# Design review: a nanobody against a gammaproteobacterial sulfurtransferase

## The starting design and its site

The starting design was a nanobody (VHH) set against the helical surface of a sulfurtransferase from Gammaproteobacteria. Every structure and binding outcome described here came from prediction, and none was measured. Residues are numbered sequentially along each chain, without an antibody numbering scheme.

Target: MVSDDVLADLCDENGFLIQAEEWSDDIAEAFAAQEGITLTEAHWELLSLLREYFAAFGDSPANRALVNYTKQQLGTGKGNSIYLMGLFPGSPARVGSRIAGLPKPKNCL

Starting design: EVQLVESGGGLVQTGDSLRLSCAASGSISYFLYMAWFRQAPGKQRELVARVWFSGNTDYADFAKVRFTISRDTAKQTVYLQMSSLRPEDTAVYYCAVEKGGREYWGQGTQVTVSS

The nanobody lay along the target helix that carries W44, S48 and E52. In CDR1, Y30 hydrogen-bonded to target D25, packed against D25 and W44, and made a backbone hydrogen bond to S48, while binder L32 rested on target R51 and E52.

In CDR2, W52 covered target E52 and A55, and F53 lay over target E45 and S48. Binder S54 and N56 both hydrogen-bonded to target E52 and also reached Q73. Each step below was compared with the parent sequence, the best design up to that point.

## The CDR2 patch and the CDR3 glycines

Step 1 combined W52R, F53L and S54R, and was predicted to diminish binding sharply. The variant had no reliable placement on the target. Arginine might seem suited to target E45 and E52, but these mutations removed both aromatic rings from the patch, along with the serine hydroxyl. Charge probably could not replace that close fit, though the individual effects were not separated.

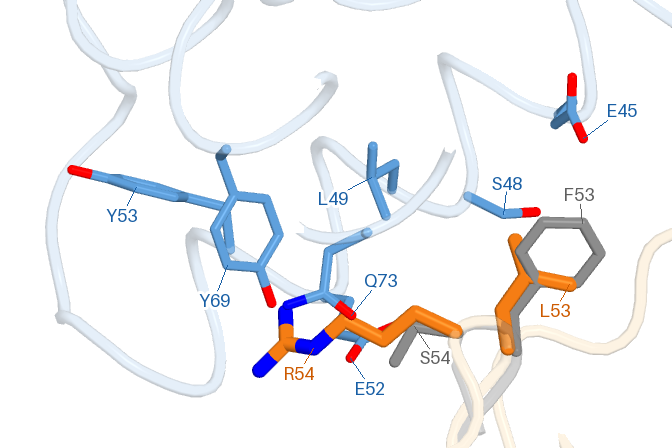
S54R and F53L laid onto the parent's pose near target E45, S48, E52 and Q73, with old side chains in gray, new ones in orange and target residues in blue. The close-ups each come from a single predicted structure, whose polar contacts are dashed; the text goes by what most predictions agree on, which may be fewer bonds.

G101M, in step 2, brought a large drop in predicted binding. The CDR3 glycine had only grazed target W23, yet with methionine no dependable pose emerged. The position may have lacked room for a side chain, or the loop may have needed a backbone shape that glycine adopts easily.

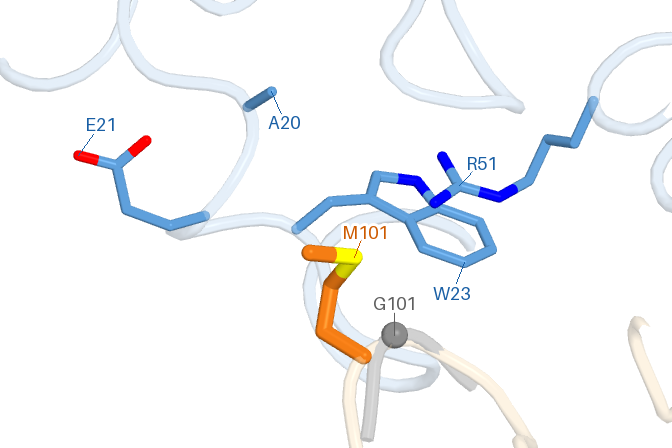
G101M beside target A20, E21, W23 and R51.

Step 3 tried G100Y next door, which was predicted to diminish binding. Glycine had brushed target W23, S24 and D25, whereas tyrosine packed against D25 and W44. The added contact did not explain the loss. One possibility was crowding of binder Y30, which already used those target residues.

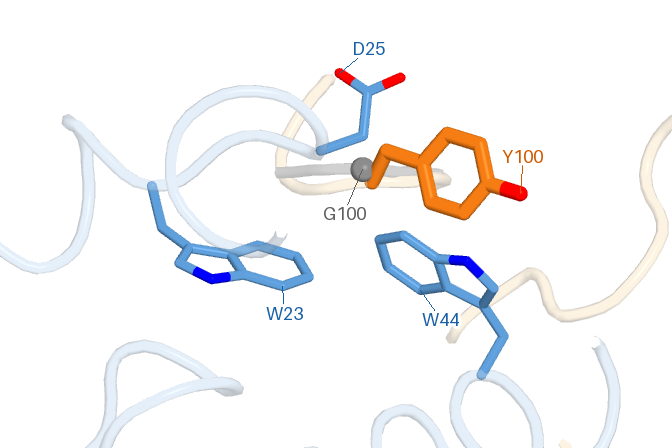
G100Y with target W23, D25 and W44.

## Both flanks of the central helix

With F53M and N56E in step 4, predicted binding fell steeply. Methionine kept the packing on target E45 and S48 and extended it to L49. Glutamate, however, lost the asparagine's hydrogen bonds to target E52 and Q73 and made only glancing contact. Placing an acid beside E52 was the likelier cause, although neither mutation was tested alone.

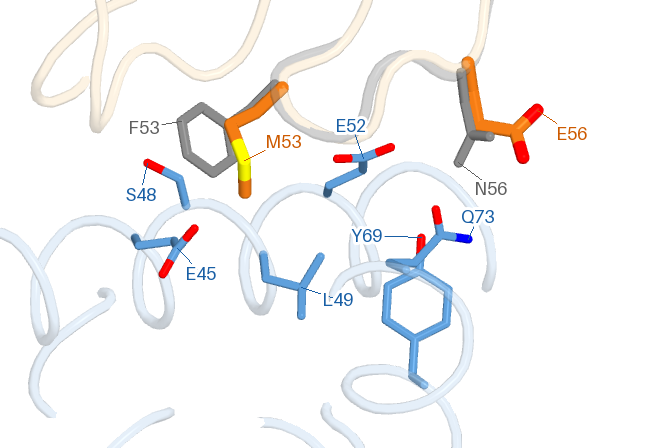
F53M and N56E among target E45, S48, L49, E52, Y69 and Q73.

Step 5 paired Y30F with S54G and was expected to weaken binding. Without its hydroxyl, binder residue 30 lost the hydrogen bond to target D25 and packed on E41, W44 and E45. Glycine 54 kept the backbone bond to target E52, but gave up the side-chain bond and the packing on Q73. A new hydrogen bond from binder N56 to target Y69 apparently did not compensate.

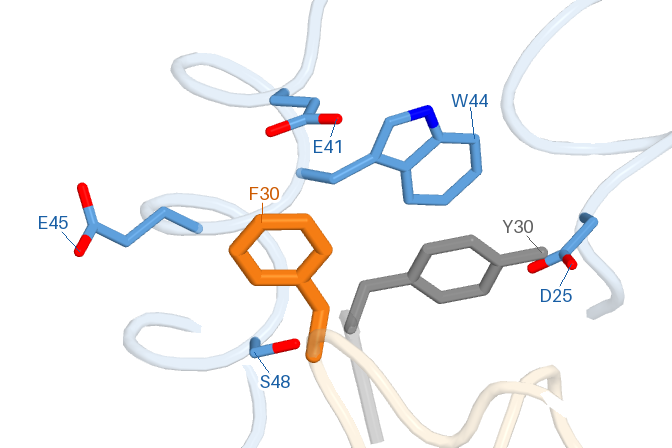
Y30F with target D25, E41, W44, E45 and S48.

S29T and G100F, in step 6, also lowered predicted binding. Threonine skimmed target E41 much as serine had. Phenylalanine packed on target D25 and W44 and formed a backbone-to-backbone hydrogen bond with D25, while binder N56 lost its bond to target Q73. Together with step 3, this suggested that a ring at position 100 cost more than its packing returned.

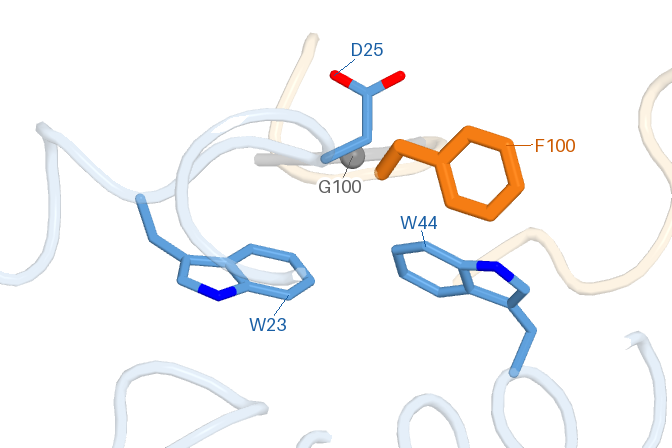
G100F next to target W23, D25 and W44.

Step 7 made the small mutation G101A, and it was predicted to diminish binding greatly. Alanine turned a light touch on target W23 into packing on W23 and S24, but binder N56 again let go of target Q73. That a methyl group could matter so much, as methionine had, pointed to a tight space or a need for glycine's backbone freedom.

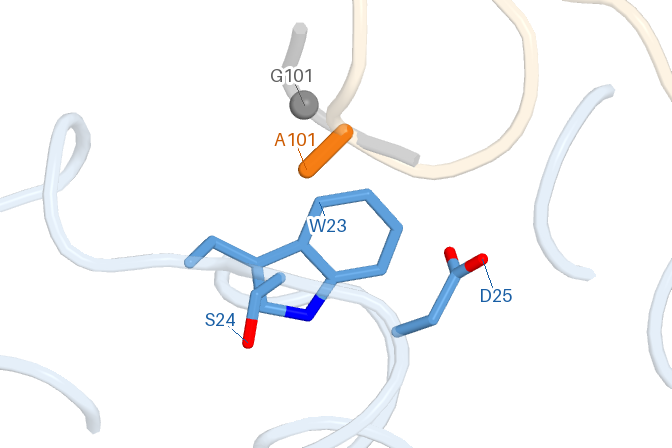
G101A against target W23, S24 and D25.

In step 8, N56T reduced predicted binding. The asparagine amide had hydrogen-bonded to target E52 and Q73, which threonine scarcely reached. Although still polar, threonine holds its hydroxyl closer to the backbone. Along with N56E, this suggested that the position needed both reach and a hydrogen-bond donor.

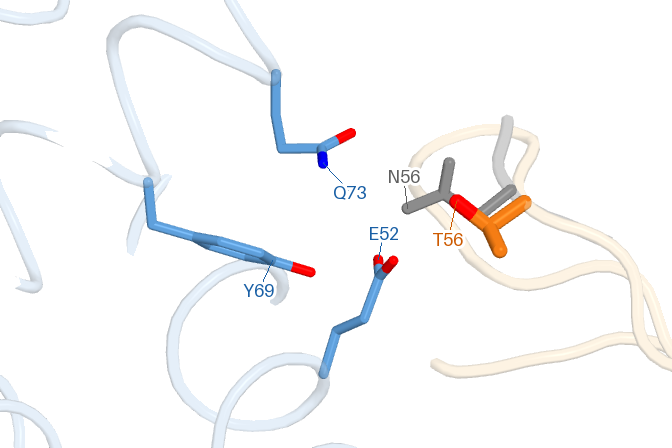
N56T near target E52, Y69 and Q73.

## CDR1 and CDR2 around target S48 and E52

Step 9 introduced F31S and W52R, with a large predicted loss of binding. No credible pose remained to inspect. Binder F31 had been marginal to the interface, just touching target S48, whereas binder W52 had spread its ring over target E52 and A55. Losing that broad surface was the more plausible cause, though W52R was never tried alone.

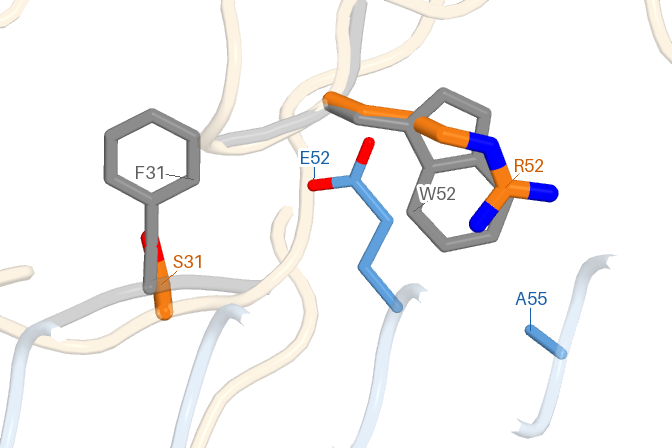
W52R and F31S laid onto the parent's pose, with target E52 and A55.

Y30F, L32Q and F53N made up step 10 and were predicted to diminish binding. Binder F30 packed on target E41 and W44 but lost the bonds to D25 and S48. Binder Q32 left target R51 and E52 to hydrogen-bond with S48, and binder N53 retained little of the phenylalanine's packing.

The changes spread further. Binder S54 lost its backbone bond to target E52, and both S54 and N56 lost hold of target Q73. Some contacts appeared, including a backbone bond from binder G100 to target D25, but trading hydrophobic side chains for amides seemed to loosen the fit overall.

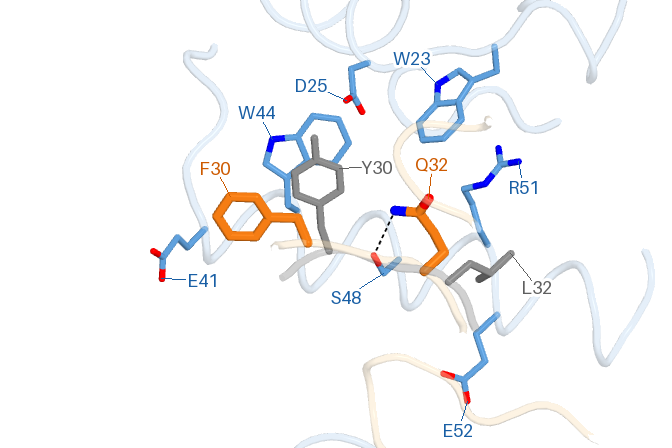
Y30F and L32Q with target W23, D25, W44, S48, R51 and E52.

Step 11 brought together F31N, S54H and G100N, and predicted binding dropped sharply. The nanobody could no longer be placed with confidence. Histidine may have been too large for the serine's position between target E52 and Q73, and asparagine may have disturbed CDR3 beside target D25. The step could not distinguish these explanations.

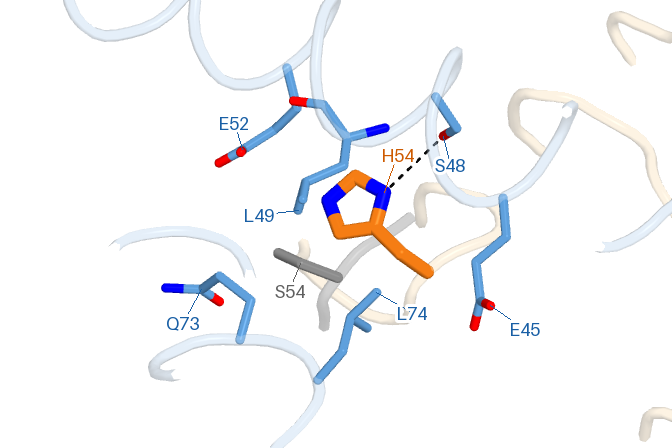
S54H surrounded by target E45, S48, L49, E52, Q73 and L74.

Step 12 combined F31D, S54T and E98D, and was predicted to boost binding. Threonine kept a hydroxyl bond to target E52 and packed on E52 and Q73, though the backbone bond was lost. Binder D31 stayed at the fringe of target S48, and binder D98 gave up the glutamate's faint contact with target R51.

Elsewhere, binder G100 gained a backbone-to-backbone hydrogen bond with target D25. The loops may have settled more favorably, but no single mutation could be credited. All three were carried into the new parent sequence.

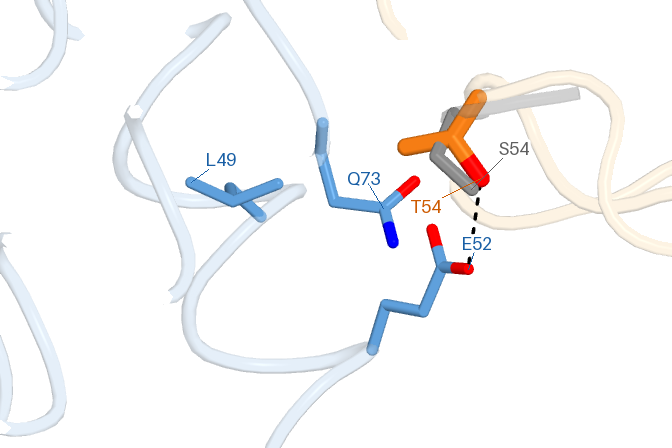
S54T beside target L49, E52 and Q73.

In step 13, F53I and the reversion T54S raised predicted binding further. Isoleucine packed on target E45 and S48, without the contact that phenylalanine had by then made with L49. Serine regained the backbone bond to target E52 and kept the side-chain bond. A more compact pair may have let CDR2 sit closer to the helix. Both mutations were kept, and the reversion showed that threonine was not essential.

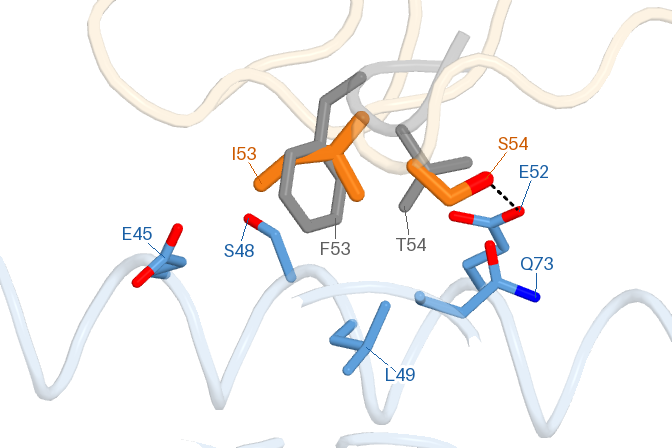
F53I and T54S with target E45, S48, L49, E52 and Q73.

## The helix face and the W23–D26 edge

Y30G, D31K and G101N, in step 14, were predicted to diminish binding severely. The complex had no trustworthy pose. In this parent sequence, Y30 packed on target E41, W44 and E45, and glycine removed that whole surface. Position 101 also lost its glycine, so little could be inferred about the lysine.

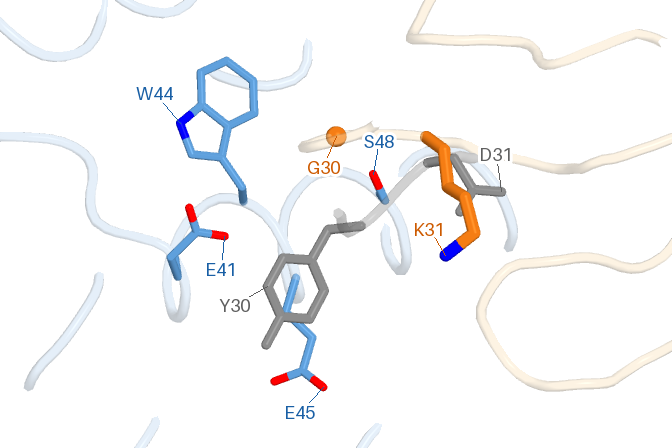
Y30G and D31K laid onto the parent's pose, with target E41, W44, E45 and S48.

Step 15 tested Y30F, S54I and G101E, giving another large fall in predicted binding and no reliable pose. Phenylalanine had been compatible with a bound pose earlier, so suspicion fell on the other mutations. Isoleucine had no hydroxyl to offer target E52, and glutamate added bulk and charge beside target W23, where even alanine had been costly.

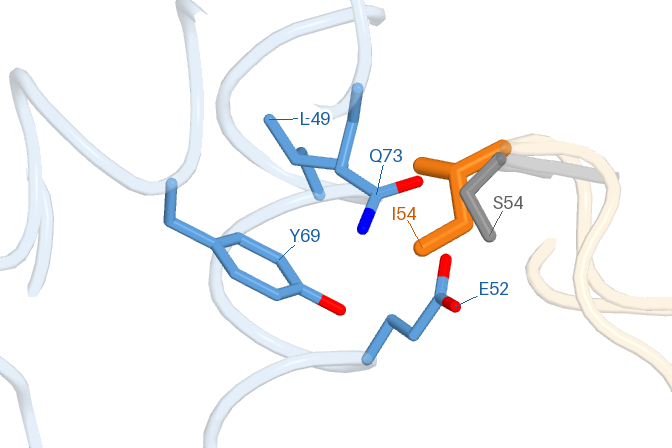
S54I laid onto the parent's pose, near target L49, E52, Y69 and Q73.

D31E, in step 16, left predicted binding essentially unchanged. Both acids made only passing contact with target S48, consistent with a position facing mostly away from the target. Binder I53 shifted some packing from target E45 to E52. The parent sequence kept D31.

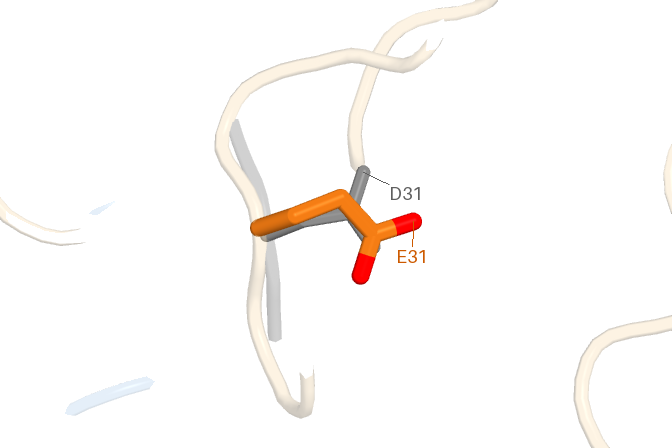
D31E, with no target residue close enough to be drawn.

Step 17 made L32I, which was predicted to boost binding. Leucine had packed on target S48, R51 and E52, while isoleucine kept S48 and R51 and exchanged E52 for W23. In CDR3, binder R102 now packed on target D25 and formed salt bridges with D25 and D26. Branching nearer the backbone may have seated the nanobody toward this acidic edge. The gain belonged to this one mutation, which joined the parent sequence.

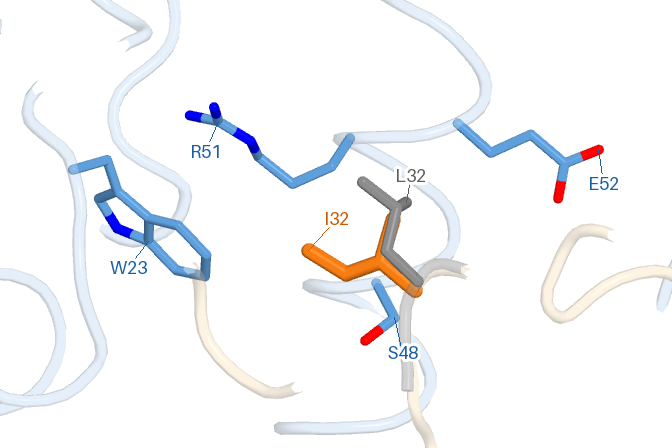
L32I among target W23, S48, R51 and E52.

With I53T, S54N and G100I in step 18, binding was predicted to weaken greatly. No convincing pose was found. Threonine reduced the hydrophobic surface that had covered target E45, S48 and L49, and asparagine lengthened the side chain facing target E52. Isoleucine may also have disrupted the backbone bond from binder G100 to target D25. Any of these could have contributed.

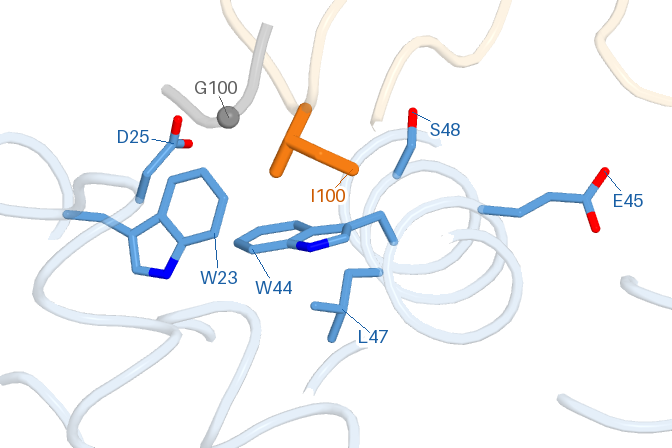
G100I with target W23, D25, W44, E45, L47 and S48.

Step 19 combined S29R, S54G and G101F, and was predicted to diminish binding by a wide margin. The placement was again unresolved. Binder S29 had made no lasting target contact, but S54G removed the hydroxyl bond to target E52, and G101F introduced a ring where glycine had skimmed target W23 and S24. The result agreed with the other substitutions at 101 without isolating a cause.

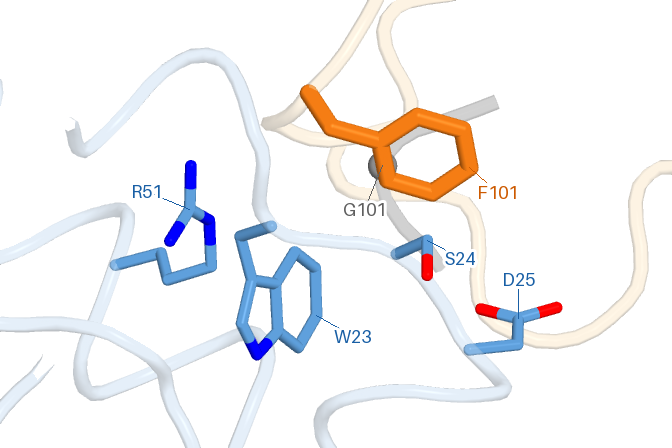
G101F beside target W23, S24, D25 and R51.

## The resulting design

The best design came from step 17 and differed from the start by F31D, L32I, F53I and E98D. Its interface was modelled with confidence, and it was predicted to bind far better than the starting design.

Final design: EVQLVESGGGLVQTGDSLRLSCAASGSISYDIYMAWFRQAPGKQRELVARVWISGNTDYADFAKVRFTISRDTAKQTVYLQMSSLRPEDTAVYYCAVDKGGREYWGQGTQVTVSS

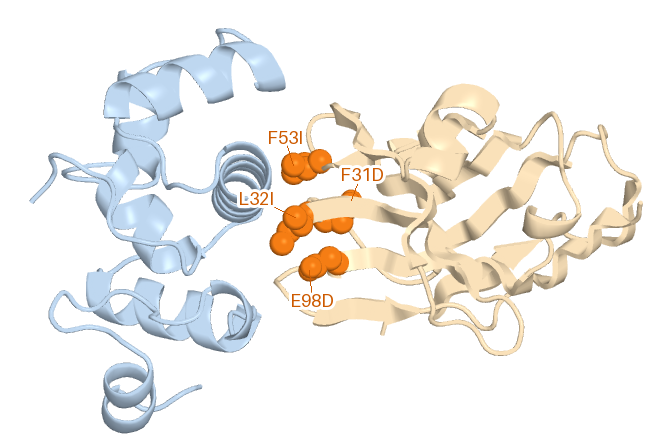
The whole final complex, with the target in pale blue, the binder in pale orange and the side chains that differ from the start as orange spheres.

## What this target wants from a binder

The predictions favored hydrophobic coverage of the central helix, with binder Y30 over target E41, W44 and E45, and binder W52 over target E52 and A55. Between them, branched aliphatic side chains fitted well: I32 against target W23, S48 and R51, and I53 against target E45, S48 and L49. Of these choices, only I32 was tested in isolation.

Around target E52, the models preferred a small hydroxyl side chain at binder position 54 and an asparagine donor at 56. At the other edge, they favored glycines at binder positions 100 and 101, with the G100 backbone bonding to target D25 and binder R102 pairing with target D25 and D26. Binder position 31 accepted either acid.

The predictions argued against any side chain at binder position 101, rings at 100, bulk at 54, and an acid or a shorter side chain at 56. Variants that replaced the hydrophobic residues with polar or charged ones also fared poorly, even with arginine on this acidic surface. Extra contact alone was a poor guide, since several mutations added packing while predicted binding fell.